A tyrosine stands out at this site, set on a β-strand whose backbone is open to pairing, with a helix alongside. The target is phosphoglycerate kinase from Xanthomonadaceae, possibly just one domain of it, and the binder is a 125-residue nanobody. The structures are modelled, so every effect on binding is a prediction rather than a measurement.

Target sequence: MGLDMYAGKTRKSTVDETAVPIFYWRKHPDLHGWMFDLAKSRLGINEMRCFNKRPVFLTGGDLDRLEEAVRNGRLPKTEGYFFGESRLEEIDHDLAFIAGARHLMRDGWNVFYDSWF

Starting nanobody: EVQLVESGGRLVRTGGSLRLSCAASGYTSSDNVFGWFRQAPGKEREVVAAIHWSLPVTWYADSVKGRFTISRDNAKNTVYLQMNSLKPEDTAVYYCARGGLFPSSSKLGEFMDYWGQGTQVTVSS

The two are predicted to dock like this:
């Protein structure tokens, strides 16, 4: 029970059974909040509960902004029932995701974030 | 059937170096993740380093950063751990493991599907 977070890859513009999960976080709410802010602006999802199991695709520009936020401690402080707390040791994992995602995009993959809570 | 076989563990002196190998048999997916773990007597097993099989992605525990390097040779289906500047605290059985996702470090062991039998590293004063 709680916040499960995934990043995945697909060749398609939507997420279906061919999508492949590649990264996982558990209870990293500040990253989740950053992704929620992206989903608000890109998908019009305005309530956190509506973001559950709703994938959002990232662009190279999104990764640039995410990296800047992670490196400078600017992920939005985010709370939710059973979301836990983001920890400083997640920074290296977040940066690993960003590097992996850029590599995938150069190879023609689309990268998305999804969650279960 | 996937099997992981570690080798290279031995007795070395403080400050010495050692390279561990993990040979995987069977098919390795480009999406797989390998990890090195260690367990010292009386302690819980802990993650040391991880590497993605195809992506330029690695991770290291703080206790080994700058001293240990994880690497891979895809053609040989093998993962390595180069250990430099060894300390008595590095004494442990070292395990190779493989999984399908790159989780945050606290969950890395939970996402490993296959484990080697381990190789003993002993660092003497």
């Amino acid at each position: 029970m709680g916040l499960d977070m995934y990043a995945g890859k697909t060749r398609k513009s939507t997420v279906d059974e061919t999508a492949v999960p590649i990264f996982y976080w558990r209870k990293h709410p500040d990253l989740h909040g950053w992704m929620f802010d992206l989903a608000k602006s890109r998908l019009g999802i305005n309530e956190m509960r509506c973001f559950n199991k709703r994938p959002v695709f990232l662009t190279g520009g999104d990764l640039d902004r995410l990296e800047e936020a992670v490196r400078n401690g600017r992920l939005p402080k985010t709370e939710g029932y059973f979301f836990g707390e983001s920890r400083l040791e997640e920074i290296d994992h977040d940066l690993a995701f960003i590097a992996g995602a850029r590599h995938l995009m150069r190879d023609g993959w689309n990268v998305f974030y999804d969650s279960w809570f | 059937e996937v099997q992981l076989v570690e080798s290279g563990g031995r007795l070395v002196r403080t400050g010495g170096s050692l390279r561990l190998s993990c040979a995987a048999s069977g098919y390795t997916s480009s999406d797989n993740v390998f990890g090195w773990f260690r367990q010292a007597p009386g302690k819980e097993r802990e993650v040391v380093a991880a590497i993605h099989w195809s992506l330029p992605v690695t991770w290291y525990a703080d206790s080994v950063k700058g001293r240990f390097t994880i690497s891979r040779d895809n053609a040989k289906n093998t993962v390595y751990l180069q250990m430099n500047s060894l300390k008595p605290e590095d004494t442990a059985v070292y395990y190779c493991a493989r999984g399908g996702l790159f989780p945050s470090s606290s969950k890395l062991g939970e996402f490993m599907d296959y484990w080697g039998q381990g190789t003993q590293v002993t660092v003497s004063s």

Numbering runs sequentially along each chain, without an antibody scheme. The nanobody's CDR3 lies along the strand, and CDR2 rests on the helix. Each mutant carries substitutions in the parent, the best nanobody so far.

We begin with T58P and F111Y. Thr58 grazes the target's Ala96, and Phe111 leans on its Tyr24. When both are introduced, the predicted complex is far weaker. No reliable pose emerges, so contacts cannot tell us which substitution is responsible.

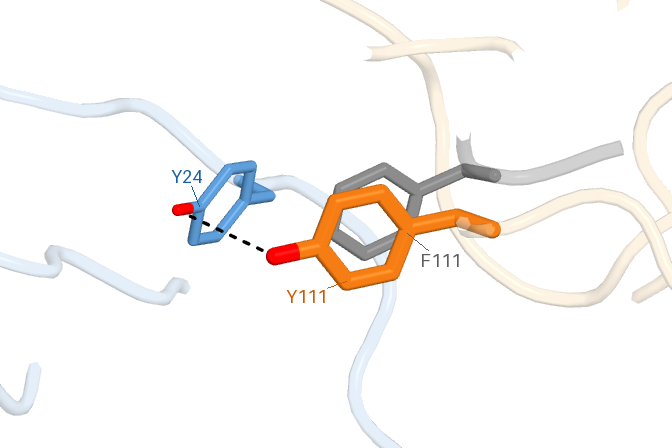
F111Y beside target Tyr24, with the old side chain gray, the new one orange and the target blue. Throughout, dashed lines are the polar contacts of just the one model drawn; the text counts only contacts that most of the models share.

Next come S104T and F111I. Ser104 pairs backbones with target Tyr24 and both touches and hydrogen-bonds to target His93, while Phe111 lies against Tyr24. The model suggests that affinity falls far below the parent's. The pose shifts: Thr104 meets target Phe23 and bonds to the Tyr24 backbone, Ile111 disengages, and the binder's Phe102 loses its bonds to Tyr24 and His93. The loop seems to have been unseated.

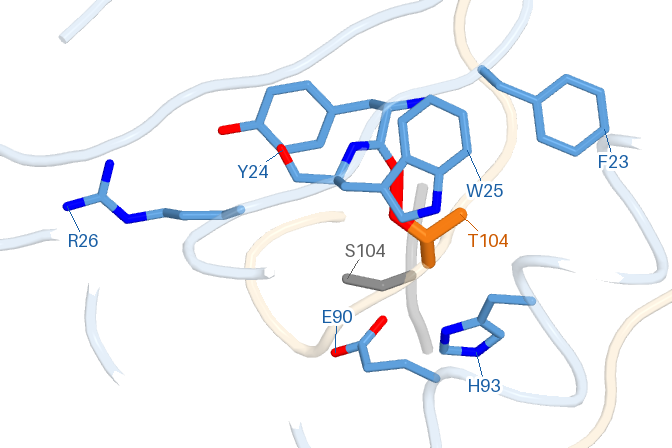
S104T among target Phe23, Tyr24, Trp25, Arg26, Glu90 and His93.

P56H and F102V alter two loops. Pro56 rests on target His103; Phe102 pairs backbones with target Ile22 and Tyr24 and sets its ring against Phe23 and His93. This mutant will presumably bind much more weakly than the parent. It has no trustworthy pose, and losing either ring could be the cause.

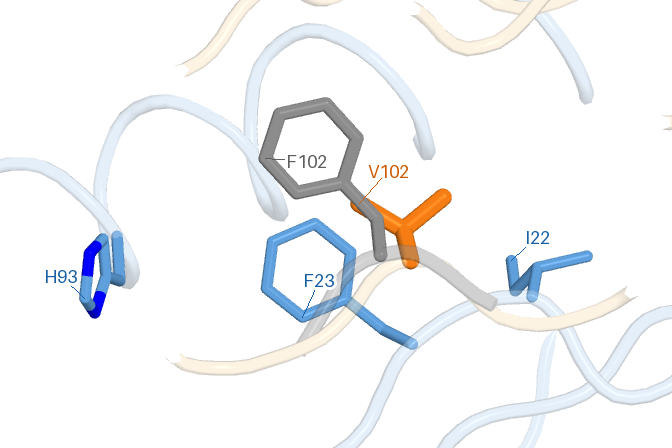
F102V with target Ile22, Phe23 and His93.

D31N, L55A and F102S replace that same phenylalanine, an aspartate salt-bridged to target Lys9, and a leucine covering Gly100, His103 and Leu104 on the target helix. With these in place, the nanobody is expected to bind far worse. It cannot be placed with confidence, perhaps because a charge and two hydrophobic side chains go at once.

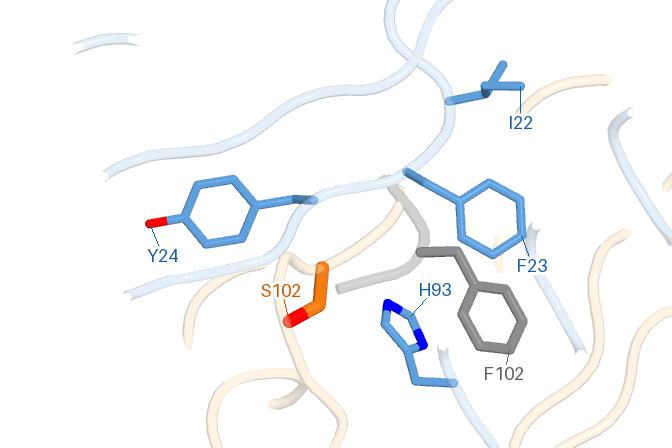
F102S laid onto the parent's pose, with target Ile22, Phe23, Tyr24 and His93.

K107I changes a CDR3 lysine that lies against target Tyr24 and Arg26, close to the arginine's positive charge. The prediction is an improvement, and this mutant becomes the parent. Ile107 keeps both contacts, probably preserving the packing while removing the repulsion. Elsewhere, the binder's Leu55 reaches target Phe23, Val57 reaches target Ala99, and Ser104 bonds to target Glu90.

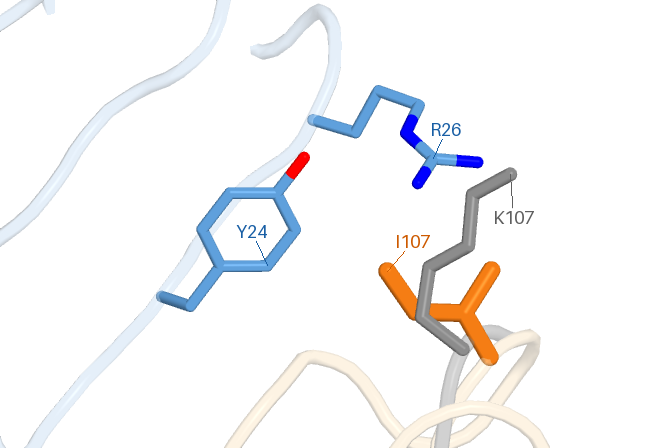
K107I with target Tyr24 and Arg26.

G100N adds a side chain to the nanobody's Gly100, which only brushes target Pro21. When it is introduced, the modelled complex is about as tight as before, and the parent stays. Asn100 merely skims target Pro21 and Ile22, apparently too peripheral to matter much.

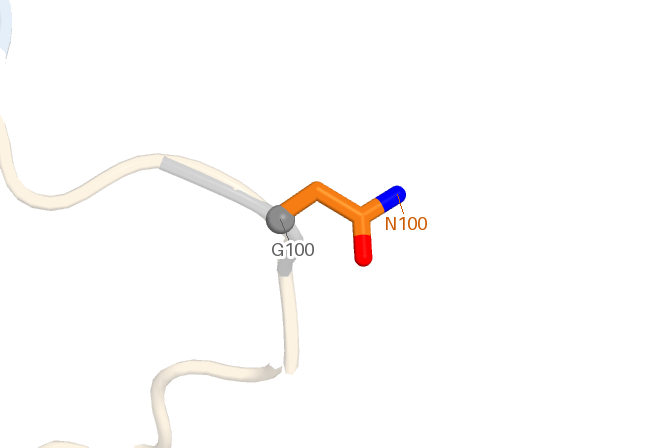
G100N, with no target residue near enough to draw.

F111I now comes alone, replacing the ring that meets target Tyr24. The model puts affinity lower than the parent's. Ile111 still touches the tyrosine, but contacts rearrange across CDR2 and CDR3, and the binder's Pro103 leaves Tyr24. A branched aliphatic group is probably a poor stand-in for an aromatic face here.

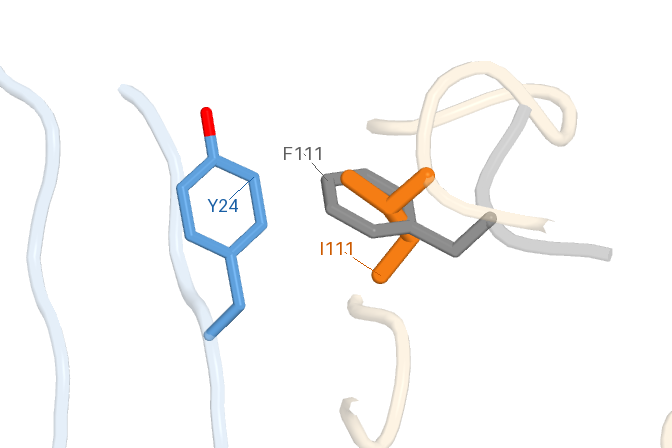
F111I with target Tyr24.

L101I and F102H change neighbours: Leu101 sits on target Pro21 and Ile22, and Phe102 on target Phe23 and His93. We would expect much weaker binding from this mutant. Yet His102 retains the phenylalanine's contacts, and Ile101 adds target Phe23 and Tyr24. The contacts do not explain the loss, though burying a polar imidazole may be costly.

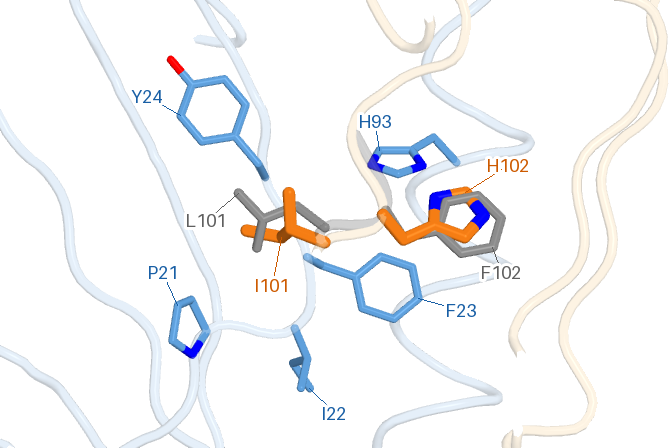
F102H and L101I with target Pro21, Ile22, Phe23, Tyr24 and His93.

Now take L55G, F102W and E110D. Leu55 spans the target's Phe23 and helix, Phe102 lies between its Phe23 and His93, and Glu110 forms a salt bridge with its Arg26. With all three in place, predicted binding is far worse. Trp102 keeps the old contacts, but Gly55 hardly reaches the helix and Asp110 loses the bridge. The two shortened side chains are plausible causes, though neither is tested alone.

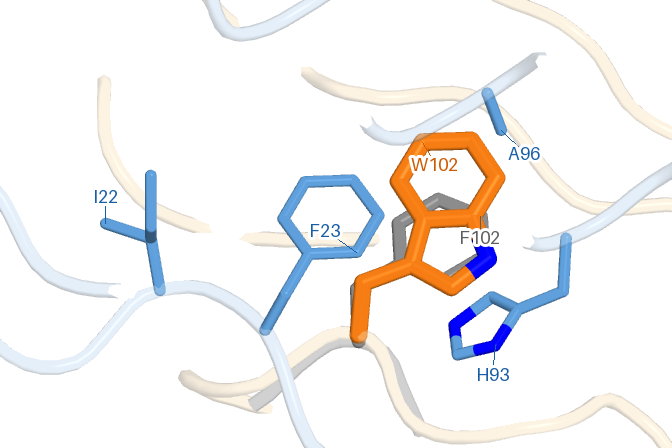
F102W with target Ile22, Phe23, His93 and Ala96.

P56S replaces the CDR2 proline resting on target His103. The computed result is a step back from the parent. Ser56 makes no lasting target contact, so the proline likely supplies useful packing and may also stiffen the loop.

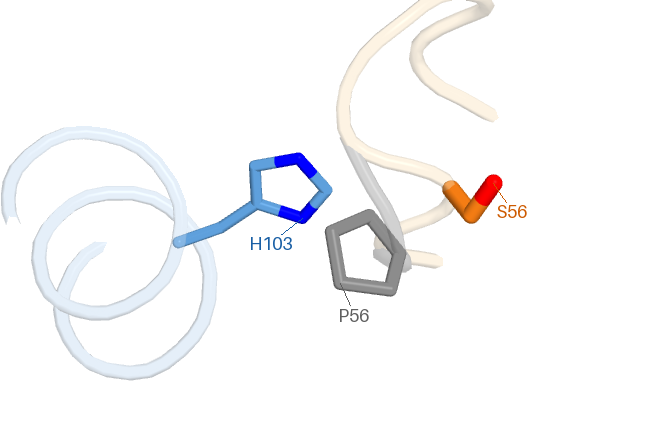
P56S with target His103.

S54D, F102W and P103A arrive together. Ser54 grazes target His103, Phe102 contacts target Phe23 and His93, and Pro103 touches target Tyr24 while its backbone bonds to His93. When they are introduced, the predicted complex is tighter, giving a new parent. Trp102 keeps the strand pairing and Phe23 but trades His93 for target Ala96; Asp54 and Ala103 behave like their predecessors. The binder's Trp59 and Ser105 now bond to His93, while Ser104 loses its backbone bonds. The larger ring may fill the space between strand and helix better, but the gain belongs to the trio.

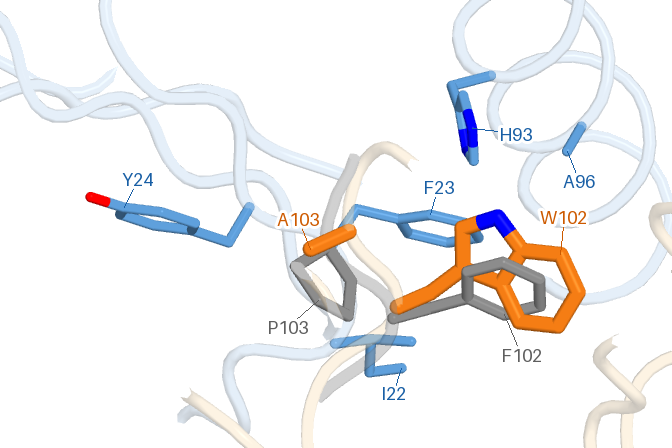
F102W and P103A with target Ile22, Phe23, Tyr24, His93 and Ala96.

V57I and S105P change a valine touching target Ala96 and Ala99 and a serine whose backbone bonds to target His93. The model leaves affinity about where it was, so neither is kept. Ile57 adds target Phe23, and Pro105 lies against His93. The binder's Ser104 regains its backbone bonds as Trp59 lets go of His93, so the changes may cancel.

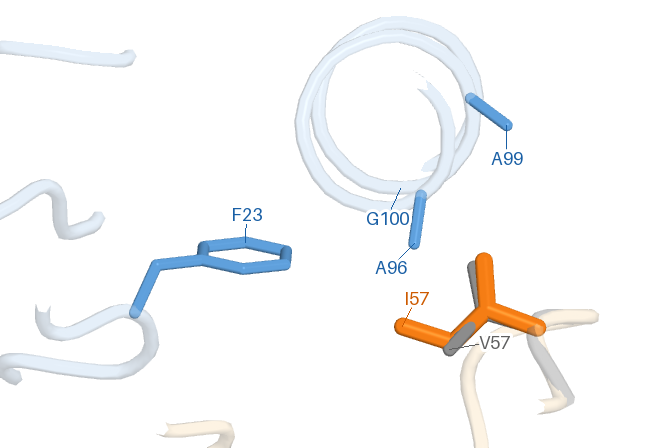
V57I with target Phe23, Ala96, Ala99 and Gly100.

L55I, W102K and A103Y replace the leucine on the target's Phe23 and helix, the tryptophan on its Phe23 and Ala96, and the alanine on its Tyr24. This mutant is predicted to bind far more weakly than the parent. No dependable pose results. A charge at the largely hydrophobic seat of residue 102 is one suspect, but either shape change could contribute.

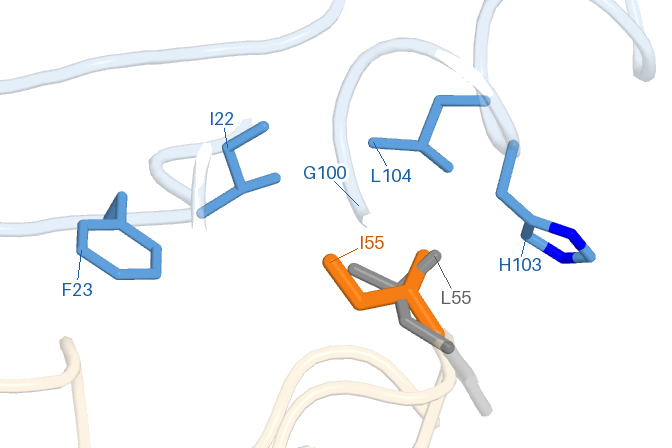
L55I with target Ile22, Phe23, Gly100, His103 and Leu104.

L101I, by itself, moves the branch point of the leucine on target Pro21 and Ile22. With it in place, the nanobody is expected to bind worse. Ile101 again adds target Phe23 and Tyr24, so more contacts need not mean a better fit. Branching beside the backbone may strain this stretch of CDR3.

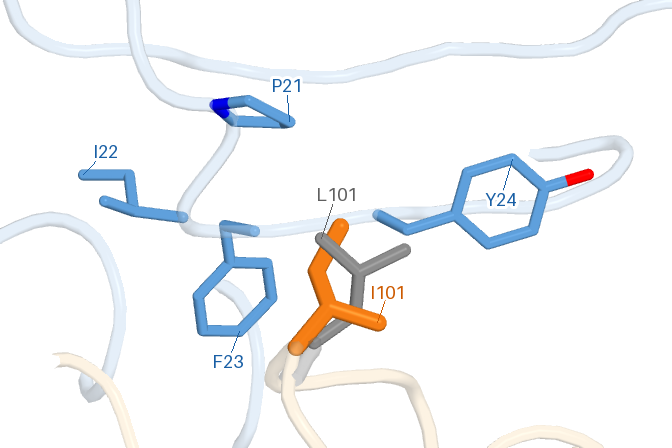
L101I with target Pro21, Ile22, Phe23 and Tyr24.

V57I is next paired with S104P. Val57 touches target Ala96 and Ala99, while Ser104 bonds to target Glu90 and rests on His93. The prediction is an advance on the parent, and both are carried forward. Ile57 now contacts target Phe23 and Ala96, and Pro104 target Trp25 and His93. The binder's Trp102 gains His93 as Trp59 and Ser105 release it. Proline may suit a position whose backbone bonds were already gone, though its effect is not isolated.

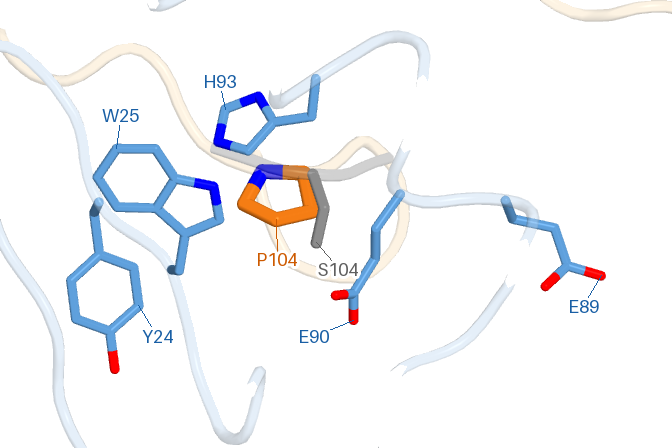
S104P with target Tyr24, Trp25, Glu89, Glu90 and His93.

D31N, L101I and I107V all face the target's strands. Asp31 bridges to target Lys9 and touches Val20 and Ile22, Leu101 covers target Pro21 and Ile22, and Ile107 meets target Tyr24 and Arg26. When these are introduced, the modelled complex is weaker. Asn31 disengages, Val107 loses Arg26, and Ile101 spreads as before. Since L101I was unfavourable alone, the cost of the other two is uncertain.

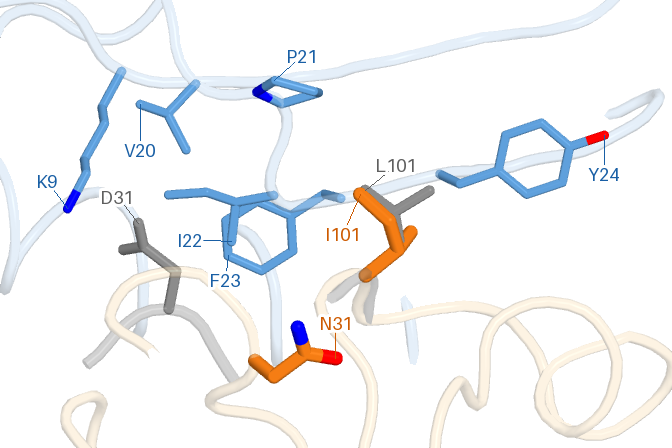
L101I and D31N with target Lys9, Val20, Pro21, Ile22, Phe23 and Tyr24.

The best design therefore carries S54D, V57I, F102W, P103A, S104P and K107I. It has a confidently modelled interface and is predicted to bind far better than the starting nanobody.

Final sequence: EVQLVESGGRLVRTGGSLRLSCAASGYTSSDNVFGWFRQAPGKEREVVAAIHWDLPITWYADSVKGRFTISRDNAKNTVYLQMNSLKPEDTAVYYCARGGLWAPSSILGEFMDYWGQGTQVTVSS

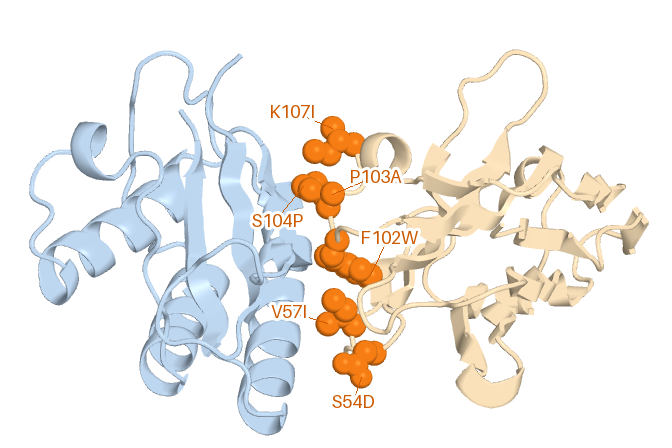
The whole final complex, with the target pale blue, the binder pale orange and the side chains that differ from the start as orange spheres.

For this target, the predictions favour a CDR3 that pairs backbones with target Ile22 and Tyr24 through a large hydrophobic aromatic, phenylalanine or tryptophan, at binder position 102. Around it they prefer leucine at 101, phenylalanine at 111, and isoleucine over lysine at 107, beside target Arg26. Ala103 and Pro104 fit the loop in the combinations tried. Against the target's helix and Phe23, they favour a nonpolar CDR2 surface of Leu55, Pro56 and valine or isoleucine at 57. The binder's Asp31 and Glu110 complement target Lys9 and Arg26 and seem worth keeping, though neither was tested alone. The predictions argue against isoleucine at 101 or 111 and serine at 56 and, from combined substitutions only, against shrinking Leu55 or putting a small, polar or charged side chain at 102.